The target was a DRBM domain-containing protein from Euteleosteomorpha.

Target sequence: MLAKLQSLSGSSEITWMPKPSVRFENLRNSSAEKITLLRRNPLSIPNTDYIQMMLELSKEQGFEVTYFDIDELTVNGQYQCLAELSTSPVTVCHGTGITCSNAHNDAAHSALQYIKIMAAIK

Starting minibinder: DEEKIALLFTLIKSSLDMFEFIYDYKRRPGKKSKKTRKKIDKFLKNFYEFLEEIEKEFEKNEDSEIVVKFLKFLAFLMKKL

Computed backbone of the complex, before any changes:
Amino acid sequence: MLAKLQSLSGSSEITWMPKPSVRFENLRNSSAEKITLLRRNPLSIPNTDYIQMMLELSKEQGFEVTYFDIDELTVNGQYQCLAELSTSPVTVCHGTGITCSNAHNDAAHSALQYIKIMAAIK
Amino acid sequence: DEEKIALLFTLIKSSLDMFEFIYDYKRRPGKKSKKTRKKIDKFLKNFYEFLEEIEKEFEKNEDSEIVVKFLKFLAFLMKKL
């Protein structure tokens, strides 16, 4: 079993596997469950776990999500982060919150709003 | 179409939140490590490209003239930073 893992790493012709890039056109035309729910349902429900919602959508659609914490507080004393989605164009959002987790959730909320808007354009 | 307008207002709000971050970042770049600055600069480049592509998509939709004007104005402000 370990030899198979070493064999995969030994294939030098495939040294670069760029992160998946999902075009907004693909999101717009997808009939999959999570993107359909996103188009249909409002993103204004309090106490929603947008990080989890983003994770599920990213797995369904095949894009990646990363959160980068900024180690300085905002002028209002909140934690902050940047979120990046491997869509085409790349989606970038800023998030803030009273905790790092809340900041991630705020960024995920904003990114889902961008996706929802871009998936509605026809 | 009030649902679409509300979503467009959230686009505007999220974009202004990002602009505020960029403004603060450019005023205090020396407090961050070189690795952190490289990551943020990459995010900014991606954000500028993202806004540019959104503007192109809304230009195809004639009912979105106000949004296009906002995005052009925001791009102008970011050039002043």

All structures and effects on binding were computed by a predictive model rather than measured.

## Round 1

With L8Y/M18F/F21Y/E57K applied, predicted binding fell sharply, and the starting design remained the parent sequence. Binder F21 had packed against target I70, Q80, L82 and H94. In a shifted pose, tyrosine hydrogen-bonded to target E72 but left L82 and H94. Binder Y8 and F18 reached target I117 and I70, respectively, while K57 gave up a salt bridge to target R28. The added contacts apparently did not offset these losses.

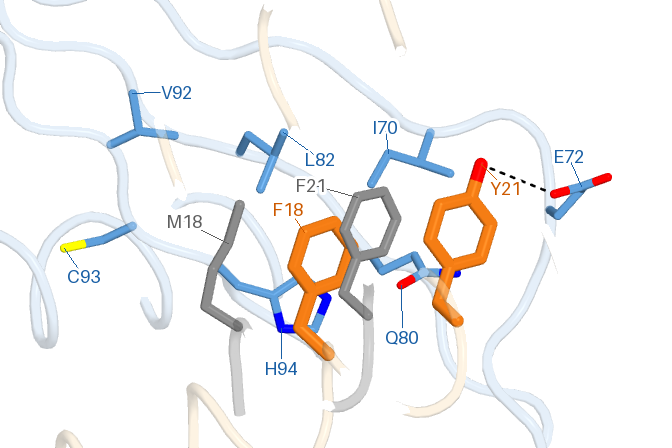
F21Y and M18F near target I70, E72, L82 and H94, with old side chains gray, new ones orange and target residues blue. Dashes in these pictures mark polar contacts in a single prediction; the discussion ignores those that don't recur across predictions.

## Round 2

The predicted effect of L7F/L11F/F21P/F58I was strongly unfavorable, and the replacements were dropped. No reliable complex emerged. All four original residues had touched the target, including binder L11 at target Y114. Proline was a plausible culprit, since it both removed the ring at position 21 and interrupted backbone hydrogen bonding in the binder's first helix.

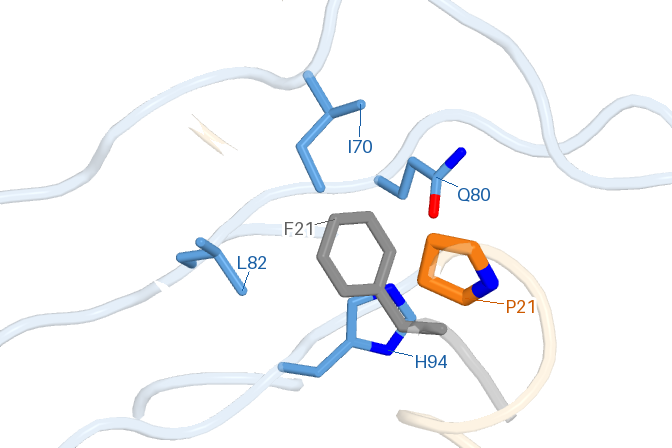
F21P beside target I70, Q80, L82 and H94.

## Round 3

The L11M/E53D variant showed greatly reduced predicted binding and was discarded. Binder M11 kept target Y114 and added I117, but the shorter D53 no longer rested on target P89. The pose moved, separating binder I40 and F43 from target I70 and F68. Even conservative replacements could apparently disturb distant packing.

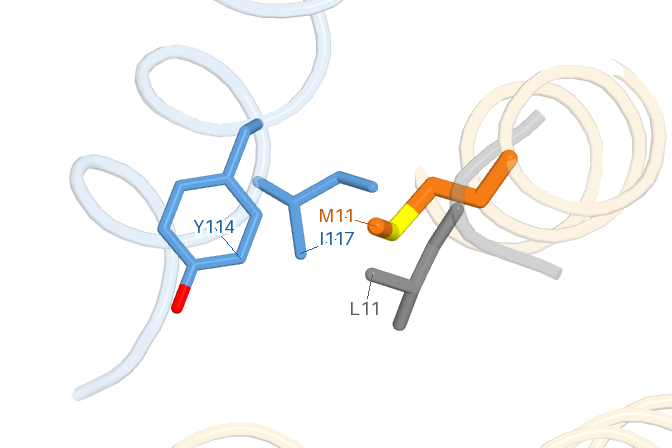
L11M beside target Y114 and I117.

## Round 4

With K32Q/F47R applied, binding was expected to weaken, so the parent sequence stood. In the binder's loop, Q32 exchanged a salt bridge to target E72 for a hydrogen bond. Binder R47 still lay against target V92 and bonded to its backbone, but a charged group was probably a poor substitute for a ring beside valine.

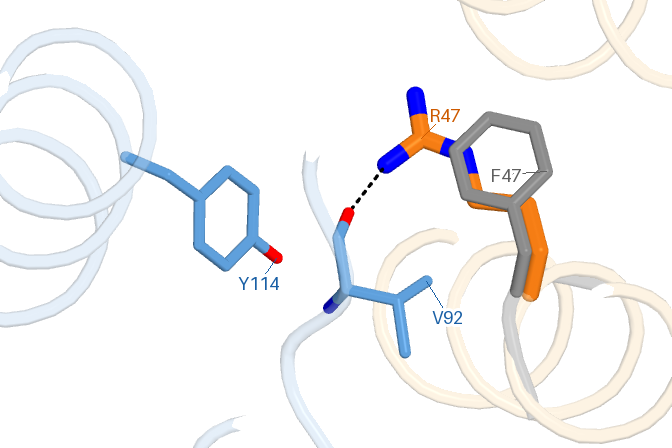
F47R beside target V92 and Y114.

## Round 5

F21E/F47I was predicted to be highly unfavorable and was not kept. The model could not place this binder with confidence. Both rings that had faced the target's strands were gone, and a carboxylate beside target I70 and L82 would probably have been costly to strip of water.

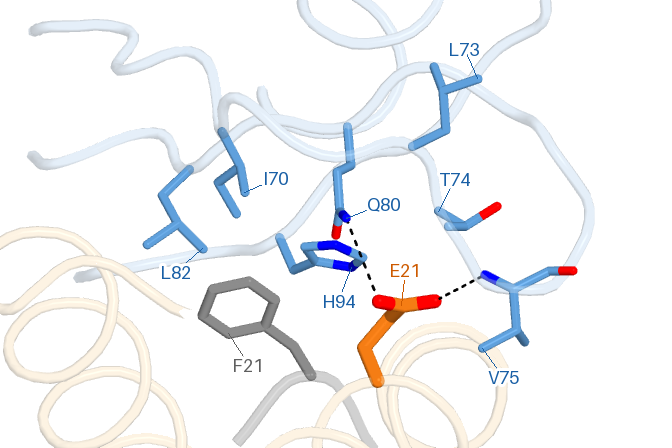
F21E near target I70, Q80, L82 and H94.

## Round 6

The L7F/S15K/K31R/F47L variant showed a large loss of predicted binding and was set aside. Without a dependable pose, the cause remained uncertain. Binder L7 had touched target K116 and I117, S15 had hydrogen-bonded to Y114, and F47 had covered V92. A long lysine at position 15 may have fitted badly where serine had sufficed.

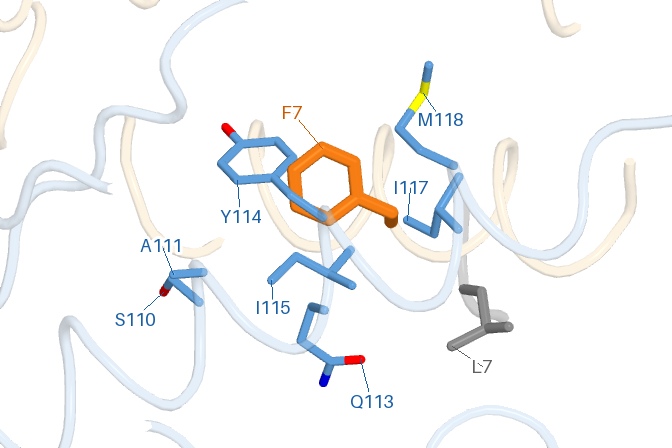
L7F near target Q113, Y114 and I117, with the variant overlaid on the parent sequence's pose.

## Round 7

With R28F/F50I applied, modelled binding dropped steeply, and neither replacement was retained. Binder R28 had formed a salt bridge with target E72, whereas phenylalanine found no stable partner. On the second helix, binder F50 had spanned target F24, P89, T91 and Y114, but isoleucine reached only F24. Either loss could have contributed.

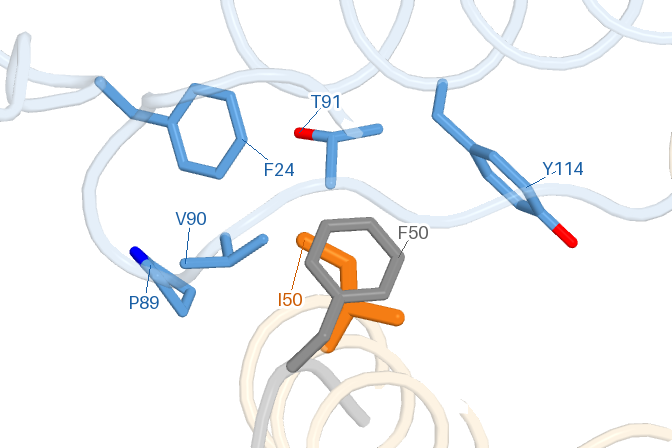
F50I among target F24, P89, T91 and Y114.

## Round 8

The computed effect of F43K/F50Y/I54Y/F58S was strongly unfavorable, leaving the parent sequence in place. Binder K43 paired with target E84 but lost V92, and Y50 hydrogen-bonded to target Y114 but lost F24 and T91. Binder Y54 added target I121, while S58 abandoned I117 and I121. New polar bonds seemed poor compensation for nonpolar packing.

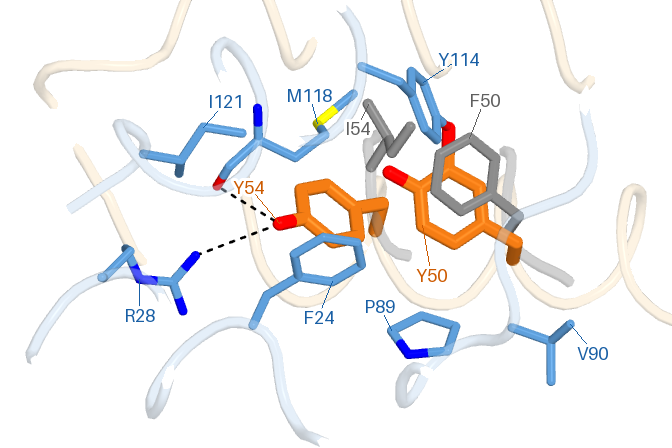
F50Y and I54Y near target F24, P89, Y114, M118 and I121.

## Round 9

The K32E/F43L/E49G/E57V variant showed essentially unchanged predicted binding and was not adopted. Binder L43 preserved the ring's contacts with target F68, L82 and E84. Binder E32 now faced the like charge of target E72, and V57 traded the salt bridge to target R28 for packing on I121. Neither original salt bridge appeared essential, although a new one between binder K39 and target E84 may have compensated.

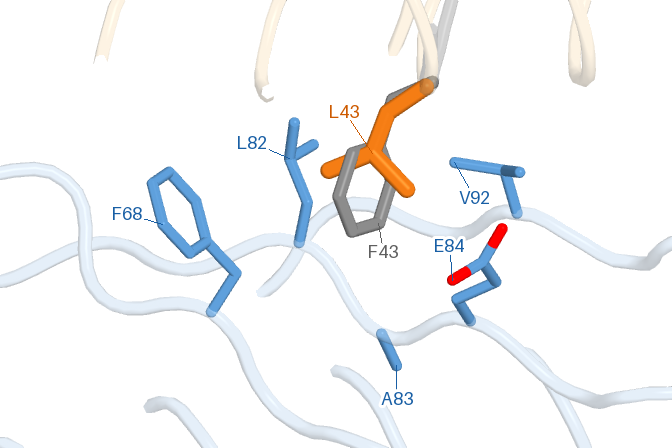
F43L beside target F68, L82, E84 and V92.

## Round 10

With S15N/D17R/F47M/E57R applied, predicted binding was reduced, and the variant was dropped. Binder N15 still bonded to target Y114, and R17 gained polar links to H94, D106 and S110. However, binder M47 lost target V92, R57 brought positive charge up to target R28, and the pose shifted. Repulsion and lost packing plausibly outweighed the new bonds.

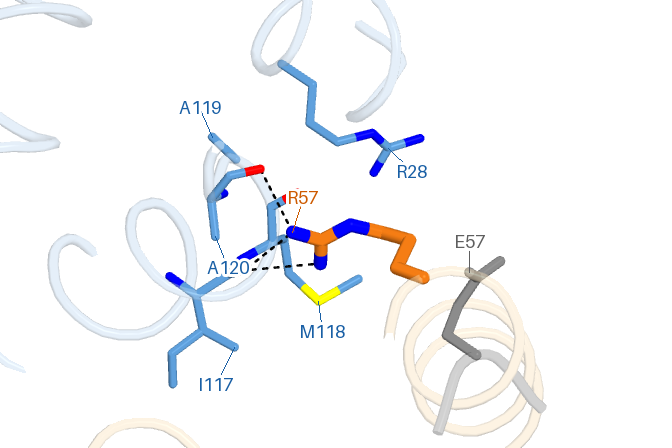
E57R near target R28 and M118, with the old binder overlaid on the new pose.

## Round 11

L7F/S15T/F43L/E49K was predicted to be about neutral, and the parent sequence stayed. Binder F7 kept target I117, T15 kept a hydrogen bond to Y114, and L43 again held F68, L82 and E84. Binder K49 made no lasting contact. This suggested that L7F alone had not caused the losses in rounds 2 and 6.

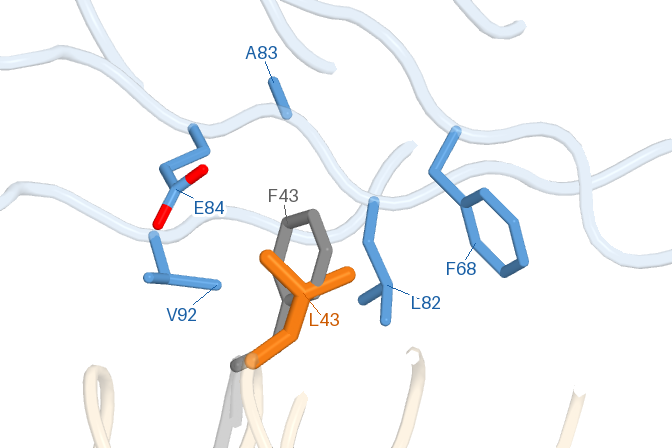
F43L against target F68, L82, E84 and V92.

## Round 12

The N46L/F47Y variant showed little change in modelled binding and was not carried forward. Binder L46 gave up a hydrogen bond to target E84 but remained against V90, while Y47 still covered V92. Tyrosine was the first replacement at position 47 to appear without a penalty, suggesting that the ring mattered.

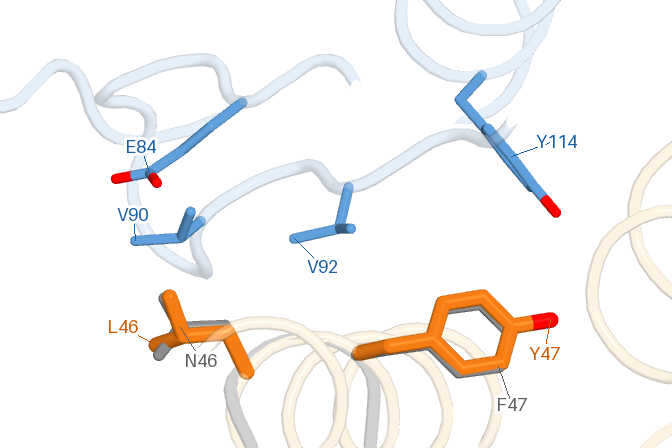
N46L and F47Y near target E84, V90, V92 and Y114.

## Round 13

With L11M/S14N/F43I/E57D applied, binding was predicted to be maintained, and the parent sequence was kept. Binder I43 reproduced the ring's contacts, and N14 hydrogen-bonded to target Y114 and the H94 backbone, while D57 lost the salt bridge to target R28. Binder M11 again touched target Y114 and I117, and its tolerance here cast suspicion on E53D in round 3.

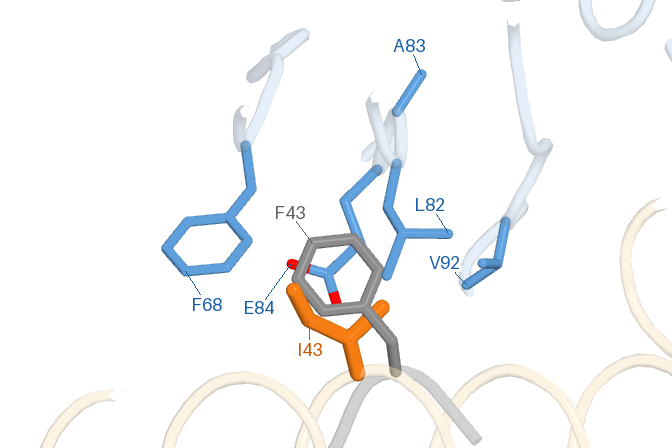
F43I beside target F68, L82, E84 and V92.

## Round 14

The predicted effect of L11I/S14L/K32Y/T36S was favorable, and this variant became the parent sequence. Binder I11 added target I117 to its contact with Y114, while L14 exchanged a hydrogen bond to S110 for packing along S110, Q113 and Y114. Binder Y32 replaced a salt bridge with packing on target I70 and E72 and a hydrogen bond to Q80. Binder S36 bonded to target E72, as did the S33 backbone. Closer fit at both the target's helix and its loop probably helped, though no replacement was tested alone.

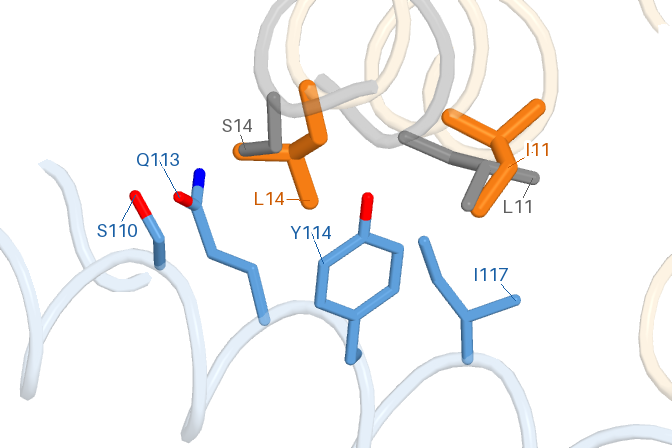
S14L and L11I against target S110, Q113, Y114 and I117.

## Round 15

The F21E/F47K/F50Y/K60R variant showed far weaker predicted binding than the new parent sequence and was discarded. No trustworthy pose was found. Binder K60 had made no stable contact, so the likelier cause was added charge or polarity at the three phenylalanines, which had covered target residues including L82, V92 and F24.

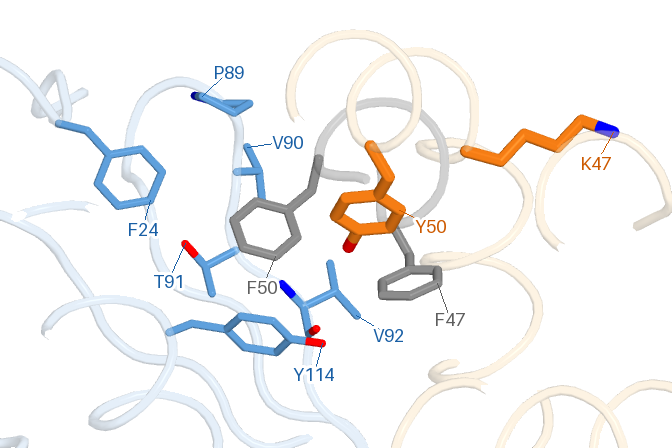
F50Y and F47K near target F24, P89, V92 and Y114, with the variant overlaid on the parent sequence's pose.

## Round 16

With I40V/F43I/F50L/E57Q applied, predicted binding held roughly steady, and the parent sequence was retained. Binder V40 kept target I70 and added L82, I43 preserved its contacts, and Q57 stayed on M118. Binder L50 lost target V90 and Y114 but held F24, P89 and T91, more than isoleucine had in round 7, perhaps because leucine branches farther from the backbone.

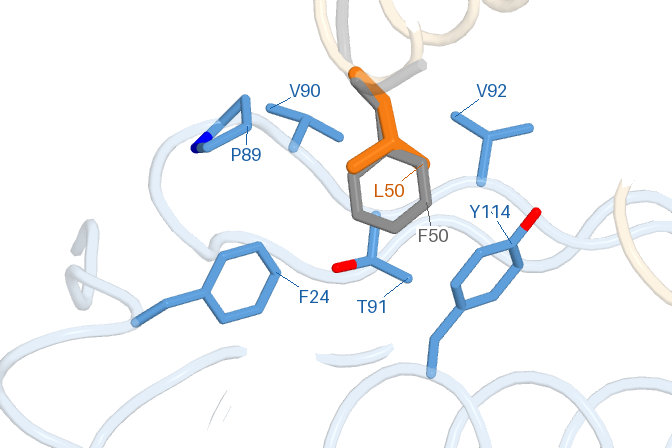
F50L among target F24, P89, T91 and Y114.

## Round 17

L7N/E49V was predicted to favor binding, and both replacements were kept. Binder N7 touched target I117 as leucine had, and position 49 had no persistent partner before or after. The contacts did not explain the gain.

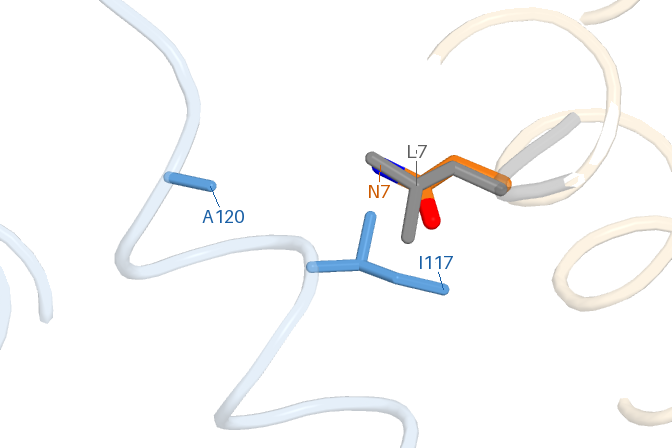
L7N beside target I117 and A120.

## What the predictions favored

The best design came from round 17 and carried L7N/L11I/S14L/K32Y/T36S/E49V. Its interface was modelled with confidence, and its predicted binding was far better than that of the starting design.

Final sequence: DEEKIANLFTIIKLSLDMFEFIYDYKRRPGKYSKKSRKKIDKFLKNFYVFLEEIEKEFEKNEDSEIVVKFLKFLAFLMKKL

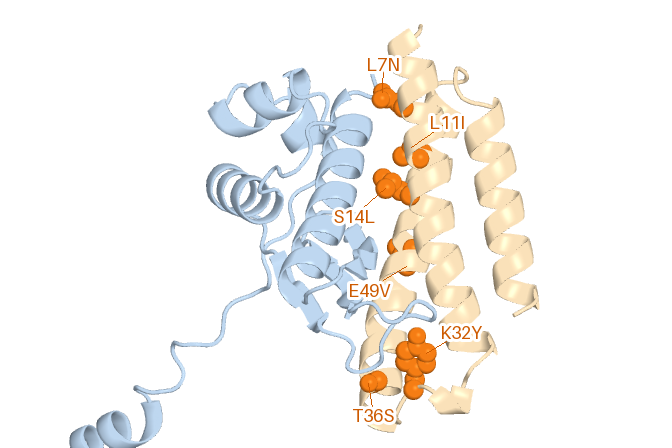
The final complex, with the target pale blue, the binder pale orange and side chains changed from the start as orange spheres.

The predictions favored broad nonpolar coverage of the target's strands by binder M18, F21, I40, F43 and F47. Every variant lacking F21 fared much worse, although each carried other replacements. Position 47 appeared to need an aromatic ring over target V92, whereas position 43 accepted leucine or isoleucine. Position 50, facing target F24 and P89, suited phenylalanine or leucine.

Along the target's helix from S110 to I121, the model favored nonpolar binder residues I11 and L14, with I54 and F58 retained. At the loop around target E72, it favored binder Y32 and S36, which offered packing and neutral hydrogen bonds.

The changes to avoid, inferred from combined replacements, were charges at binder positions 21, 43 and 47, tyrosine or isoleucine at 50, a shorter side chain at 53, and positive charge at 57 near target R28. Extra polar bonds generally did not rescue predicted binding when nonpolar packing was lost.